User: The target is pullulanase from Neptunicella marina, possibly just one domain of it, and the binder is a nanobody, numbered sequentially along its chain.

Target: MLSTALLNGCAATSALTDFYQPKSHDDLYLRGGFTWWEADEAFKVEESADNVYSVKTELIADGQPYEFRFVDKDWTEGSNCGYLDKSNQIIEVNVPANTNCNSTNENFRFTPPSSGLYEFSIDFTDEDNPLTLVKKVN

Starting nanobody: EVQLVESGGGLVQAGESLRLSCAASGSISNALLVGWYRQPPGKQREGVAAIVAGGIKVYAESVKGRFAISKANAKNTVYLQMNSLRPEDTAVYYCKVLFGPDEYWGQGTQVTVSS

Co-folded model of the target and the binder:
Amino acid sequence: MLSTALLNGCAATSALTDFYQPKSHDDLYLRGGFTWWEADEAFKVEESADNVYSVKTELIADGQPYEFRFVDKDWTEGSNCGYLDKSNQIIEVNVPANTNCNSTNENFRFTPPSSGLYEFSIDFTDEDNPLTLVKKVN
Amino acid sequence: EVQLVESGGGLVQAGESLRLSCAASGSISNALLVGWYRQPPGKQREGVAAIVAGGIKVYAESVKGRFAISKANAKNTVYLQMNSLRPEDTAVYYCKVLFGPDEYWGQGTQVTVSS
Repeated sequence: MLSTALLNGCAATSALTDFYQPKSHDDLYLRGGFTWWEADEAFKVEESADNVYSVKTELIADGQPYEFRFVDKDWTEGSNCGYLDKSNQIIEVNVPANTNCNSTNENFRFTPPSSGLYEFSIDFTDEDNPLTLVKKVN
Repeated sequence: EVQLVESGGGLVQAGESLRLSCAASGSISNALLVGWYRQPPGKQREGVAAIVAGGIKVYAESVKGRFAISKANAKNTVYLQMNSLRPEDTAVYYCKVLFGPDEYWGQGTQVTVSS
């Protein structure tokens, strides 16, 4: 075990490397009633900035809310992200919302103020306190 | 575990109406989606109408204005009122209930619309 202590410097380095590797969240989908809650490839997020994942879609402003969450294909715990508490449920353009990735029934709601292209993003720069944001593109 | 039993299918003439029922063996009040899908002859299954969380109703464009979905949580039952039926509405209609990872389907009920 003495050689394990020093030559497991490589194993310890490997363990430290695994410990410091950032989580990837690119297996998330924007899912909601407007996608029939399916994991549609057109709604798969892409990394848009360092540890920020987003997808764009056209929305129609007809007064009805778009209900949604970010979730993987399998609804995996930790990858099933809705609002943190009731005060975060209603999304307003450019206002970040506290997010809970161990959600089951906490769907966000967004009523677009105008029709057009919107970017939905989830920000994992703080892995324990993710933020959801909706912006109009253009 | 939830079991789903569809009923109310049959043969009707174009322009007539049918009402489908889907009785669930357990509570559907917490489902993310309860709804109806159909599989036309020789085609893949497609969404028809659903109630999603918050009570919001969604419809396929081909049925909007003709079909109406509803549910009775006390009876664990979801309904599809199908008005102004067309030959292209001919399909096996399936009930679906989704709880996230848990997805349940009925065995289907045949709807045939003759011209």

Model: Every structure here is a computed estimate, as is every gain, loss or tie in binding, and none is a measurement.

User: The first candidate is G100Y, in the binder's CDR3, where the glycine only grazes the target's W75. What happens?

Model: Computed binding goes down sharply, and the starting design remains the incumbent. The variant has no reliable docked position, so no new contacts can be described. A large aromatic ring may not fit here, or the loop may need a backbone shape that tyrosine adopts less readily.

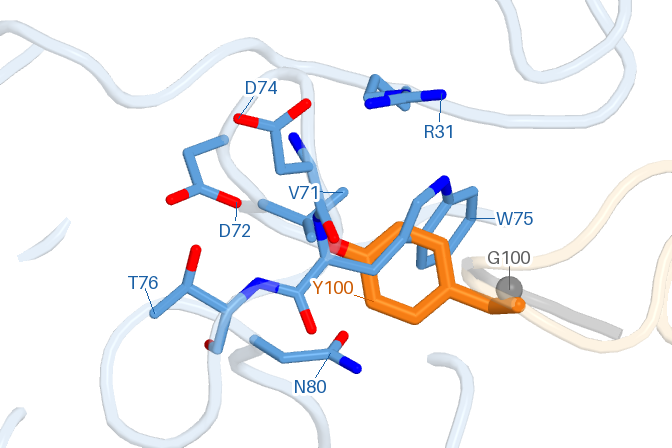
G100Y laid onto the earlier design's pose near target residues including D74, W75 and N80, with the old side chain gray, the new one orange and the target's residues blue. Each close-up shows one of several predicted models, with close polar atoms joined by dashes; the text follows the consensus of the predictions, so the two can differ.

User: What about K57T in CDR2? That lysine has no lasting contact with the target.

Model: The candidate scores about level with the incumbent, so K57 stays. Threonine finds no steady partner either, which suggests that the lysine's length and charge matter little to this interface.

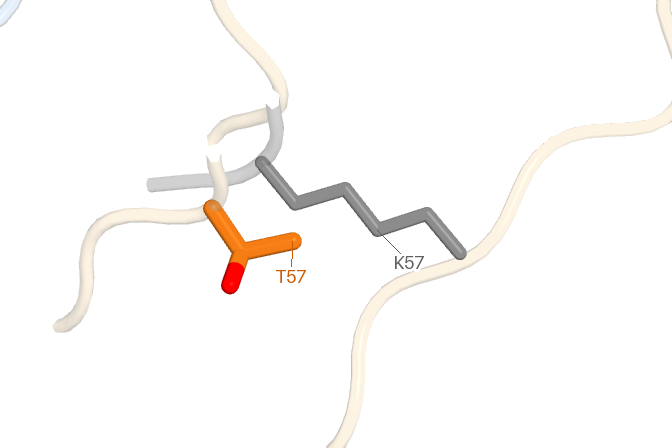
The binder's K57T edit, with no target residue near enough to be drawn.

User: Next door is V58I. The binder's valine rests against the target's W36.

Model: This one is predicted to bind much more tightly, and it becomes the incumbent. Isoleucine rests against the same W36, so a new partner does not account for the gain. It keeps valine's branched, nonpolar character and adds one carbon, which plausibly makes a snugger fit against the tryptophan ring.

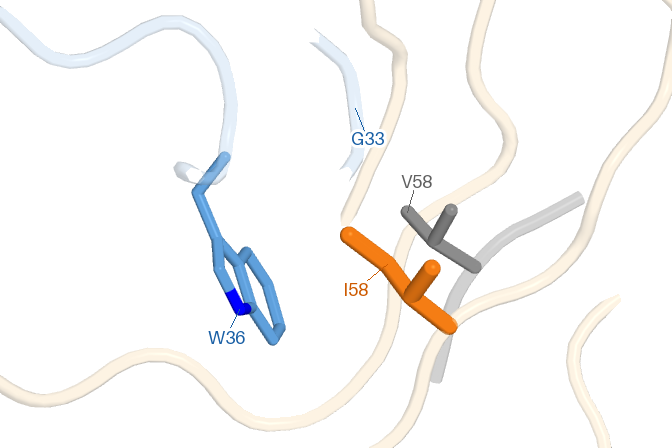
V58I beside the target's G33 and W36.

User: With I58 in place, how does I56V fare? This CDR2 isoleucine lies against the target's P65.

Model: Computed binding is essentially unchanged, and the incumbent keeps I56. The shorter valine gives up P65 and only brushes the target's Q64. Since that costs nothing evident, the P65 contact is probably a minor one.

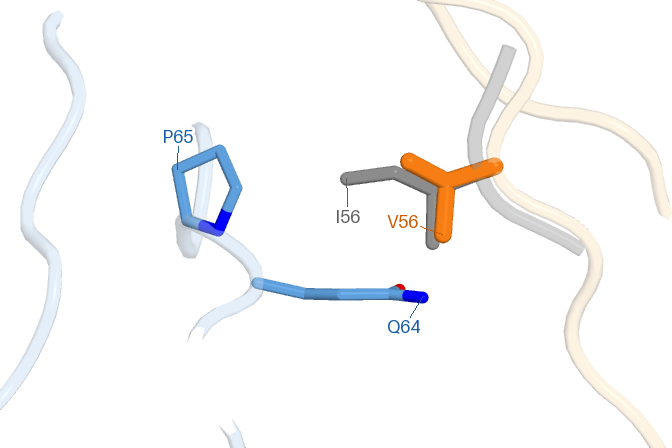
I56V with the target's Q64 and P65.

User: Then F99D, in CDR3. The phenylalanine makes no consistent contact with the target.

Model: It scores below the incumbent and is dropped. Aspartate has no steady contact either, and the binder's I56 picks up packing on the target's Q64, so the contacts do not explain the loss. Phenylalanine might support the loop's own fold, or an added negative charge might be unwelcome near a surface carrying the target's E38 and D74.

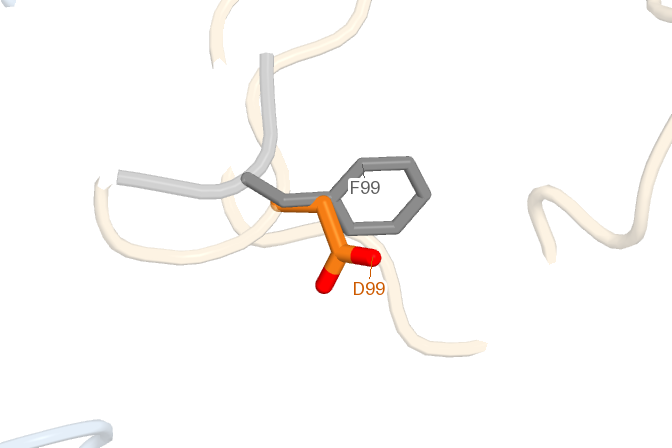
The binder's F99D edit, with no target residue within drawing range.

User: What does P101S do? This CDR3 proline sits against the target's W75.

Model: The candidate is predicted to bind far more weakly, so P101 stays. Serine still lies against W75, which shows that keeping a contact need not preserve its value. Proline likely contributes both a nonpolar ring that suits the face of a tryptophan and a restrained backbone, and a small, polar serine supplies neither.

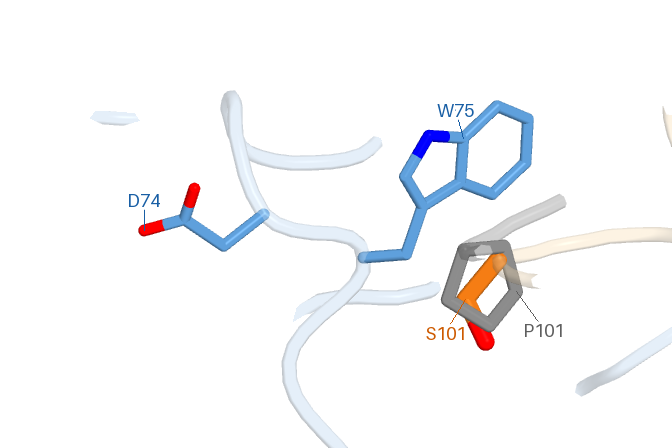
P101S next to the target's D74 and W75.

User: And L98P, also in CDR3, where the leucine is in contact with the target's W37?

Model: Computed binding falls a long way, and the leucine is retained. No dependable arrangement of the complex emerges, so the reason is conjecture. Proline lacks leucine's reach toward W37, and it also removes a backbone NH and restricts the chain, which could distort the start of the loop.

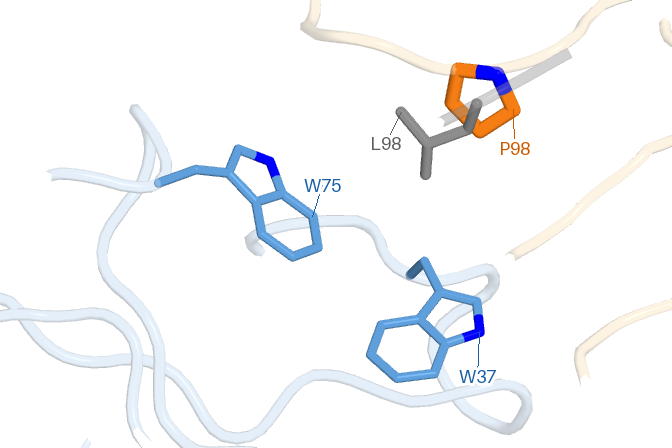
L98P laid onto the earlier design's pose, with the target's W37 and W75.

User: Back at the binder's G100, with its faint touch on the target's W75, what comes of G100L?

Model: It scores far below the incumbent and is set aside. As with tyrosine, the binder's placement is too uncertain to read contacts from. Both an aromatic and an aliphatic side chain now fare poorly here, so simply adding hydrophobic bulk near W75 does not seem to help.

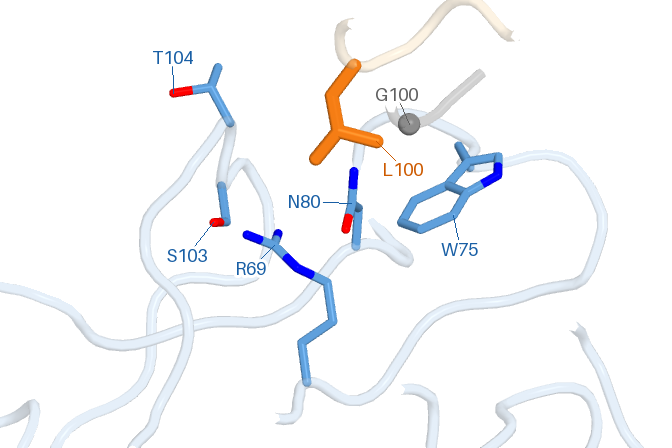
G100L among the target's R69, W75, N80, S103 and T104.

User: The next candidate is G100P, replacing that same glycine at the edge of the target's W75.

Model: Computed binding goes up, and this becomes the incumbent, carrying both I58 and P100. The new proline packs against W75, where glycine hardly reached it. Its compact ring folds back onto the backbone, so it probably adds nonpolar contact without protruding as tyrosine or leucine would. Two consecutive prolines may also hold CDR3 in a suitable shape.

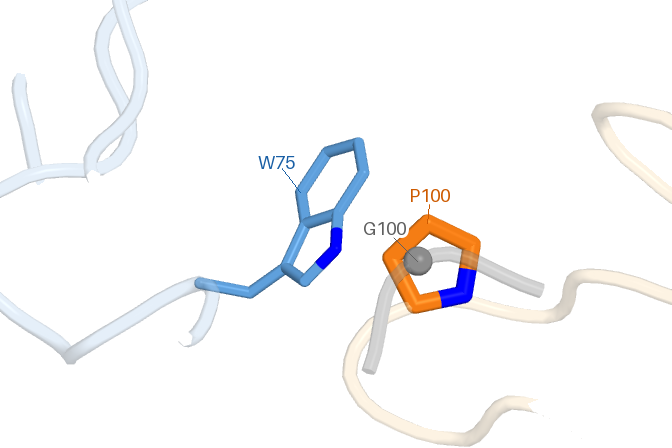
G100P with the target's W75.

User: What about P100V, exchanging the proline that now rests on the target's W75 for a residue of similar size?

Model: The valine version is predicted to bind much more weakly, and P100 stays. Valine still meets W75, but contacts shift elsewhere. The binder's Y37 gains a hydrogen bond to the backbone of the target's W36, its I56 packs on the target's E67, and its E103 forms a salt bridge with the target's R31, while its L33 loses the target's W36. Similar size is apparently not enough, which points to proline's ring and backbone constraint as the useful features.

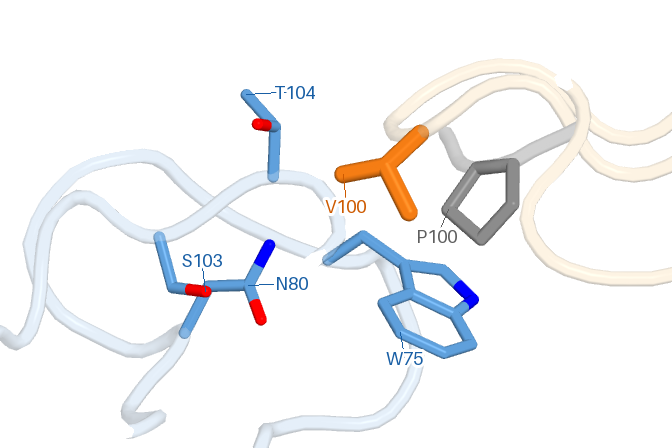
P100V near the target's W75, N80, S103 and T104.

User: Next is K96R, at the base of CDR3. The lysine forms a salt bridge with the target's E38.

Model: That candidate scores well below the incumbent, by a large margin, so the lysine is kept. Arginine does not retain the E38 bridge. It hydrogen-bonds to the backbone of the target's W36 and comes close to the target's R31, another positive charge. The binder's Y37 also bonds to that backbone, and its L33 comes off W36. The likely cost is trading an attraction for a repulsion, because the longer, broader side chain puts its charge somewhere else.

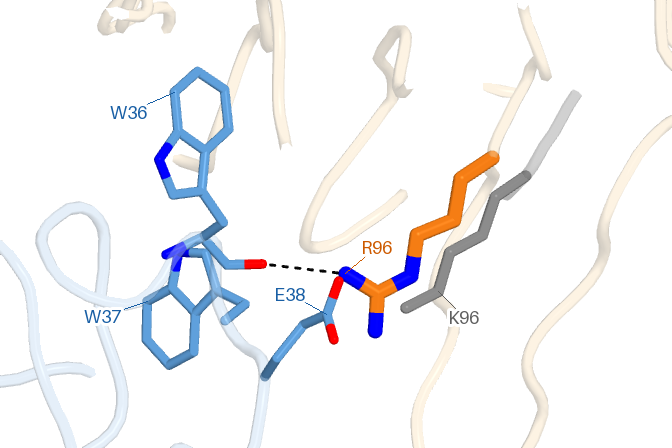
K96R with the target's W36, W37 and E38.

User: I56V comes up again, now with P100 present. In this incumbent the isoleucine only skims the target's Q64 and P65.

Model: Computed binding again holds about steady, and I56 remains. Valine packs against Q64 this time, with no evident benefit. A tie in both backgrounds suggests that this position tolerates either branched side chain.

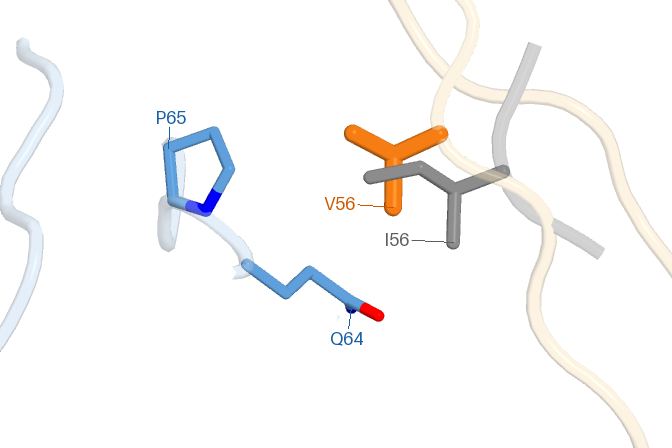
I56V in the P100 background, beside the target's Q64 and P65.

User: How about V52S in CDR2? The valine leans on the target's W37.

Model: It is predicted to bind more tightly and takes over as the incumbent, adding S52 to I58 and P100. The serine hydrogen-bonds to the target's E67. Nearby, the backbone of the binder's G54 gains a hydrogen bond to the target's R109 and the binder's I56 packs on E67, though its L33 loses the target's W36. A small hydroxyl side chain seems to let CDR2 settle against these charged strand residues, outweighing the lost nonpolar contact.

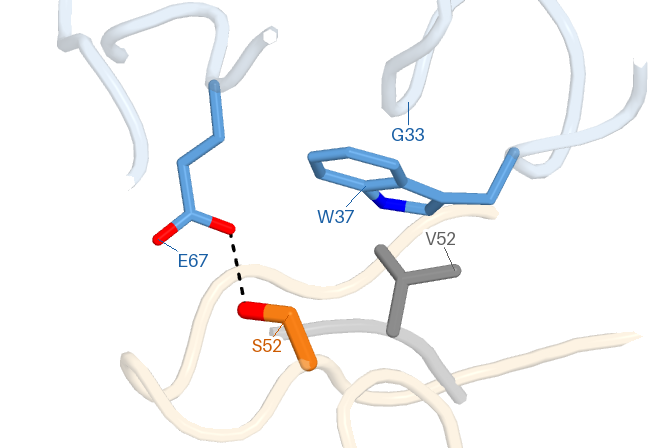
V52S with the target's G33, W37 and E67.

User: Then P100F, putting an aromatic ring where the binder's proline meets the target's W75.

Model: Computed binding drops steeply, so the proline stays. Phenylalanine reaches the target's W75, N80 and T104, and the binder's L98 also comes into contact with W75. However, the binder's P101 loses W75 and its L32 loses the target's W37. The large ring appears to gain its own contacts at the expense of established ones, consistent with this position favoring a compact, constrained residue.

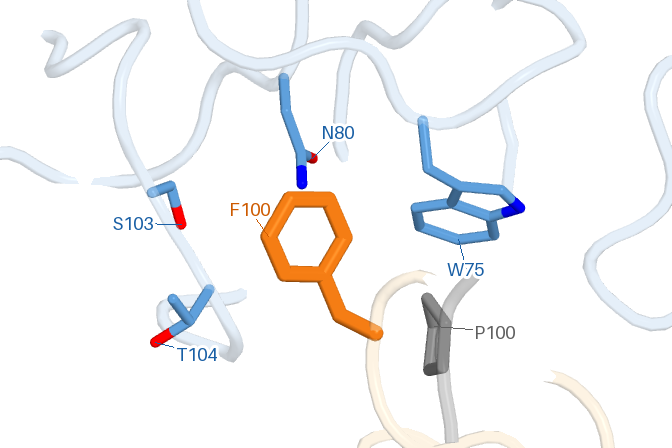
P100F among the target's W75, N80, S103 and T104.

User: What happens with I58G? The binder's isoleucine currently lies against the target's G33 and W36.

Model: The glycine candidate scores below the incumbent, and I58 is retained. With no side chain, this position scarcely reaches W36, and the binder's framework Y37 loses its packing on that tryptophan too. Taken with the valine comparison, this suggests that isoleucine fills the space beside W36 better than either smaller residue.

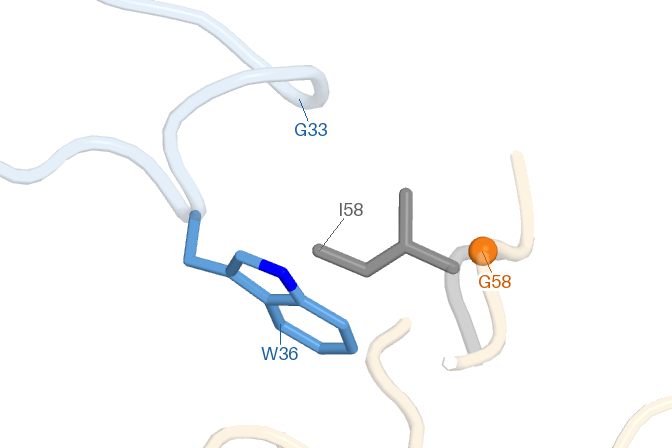
I58G beside the target's G33 and W36.

User: And S52N? The binder's serine has that hydrogen bond to the target's E67.

Model: It is predicted to bind more weakly, so serine stays. Asparagine hydrogen-bonds to the target's W37 in place of E67. The binder's G54 loses its backbone bond to the target's R109, and the binder's Y37 loses the target's W36 while its L33 regains it. Polarity alone is evidently insufficient: of the three residues tried, serine seems to have the right reach for E67 while leaving room for the R109 bond.

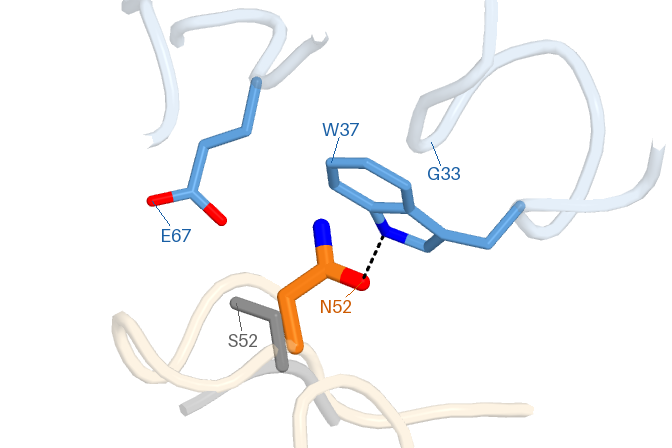
S52N with the target's G33, W37 and E67.

User: What about P101I, replacing the other CDR3 proline that rests on the target's W75?

Model: Computed binding goes down heavily, and the incumbent stands. Isoleucine makes only glancing contact with the target's D74 and W75, and the binder's P100 loses W75 as well. The binder's L32 moves from the target's W37 to its N105, and the binder's I56 leaves the target's P65. New contacts from the binder's L98 to W75 and its Y37 to the target's W36 backbone do not compensate. Since polar serine and nonpolar isoleucine both fare poorly, proline's shape is probably what matters.

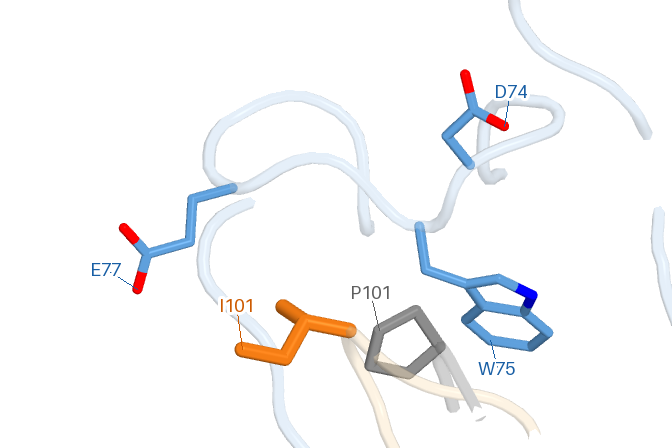
P101I near the target's D74, W75 and E77.

User: Which design comes out best overall?

Model: The one carrying V52S, V58I and G100P. It is predicted to bind far more tightly than the starting nanobody, and its interface is modelled with confidence.

Final nanobody: EVQLVESGGGLVQAGESLRLSCAASGSISNALLVGWYRQPPGKQREGVAAISAGGIKIYAESVKGRFAISKANAKNTVYLQMNSLRPEDTAVYYCKVLFPPDEYWGQGTQVTVSS

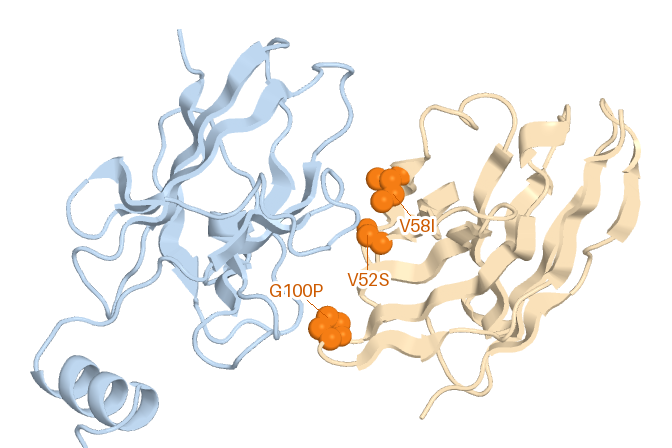
The whole final complex, with the target pale blue, the binder pale orange and the side chains that differ from the start as orange spheres.

User: So what does this target want from a binder?

Model: The predictions favor close-fitting, mostly nonpolar cover for three tryptophans in the target's loops. W36 is met by the binder's Y37, A50 and I58, with isoleucine the best residue tried at 58. The target's W37 is met by the binder's L32 and L33, and its W75 by the binder's L32, P100 and P101. Both 100 and 101 prefer proline to every alternative tried.

Around that core, they favor precisely placed polar groups: lysine at binder position 96 for the target's E38, and serine at 52 for the target's E67, accompanied by a bond from the binder's G54 backbone to the target's R109. Position 56 accepts isoleucine or valine, and 57 accepts lysine or threonine. The binder's E103 sits near the like-charged target E38, but no edit tests whether that matters.

They disfavor bulky side chains at binder position 100, proline at 98, aspartate at 99, arginine at 96, asparagine at 52 and glycine at 58. On this surface, an extra contact appears to help only when the residue making it also suits the loop and the space available.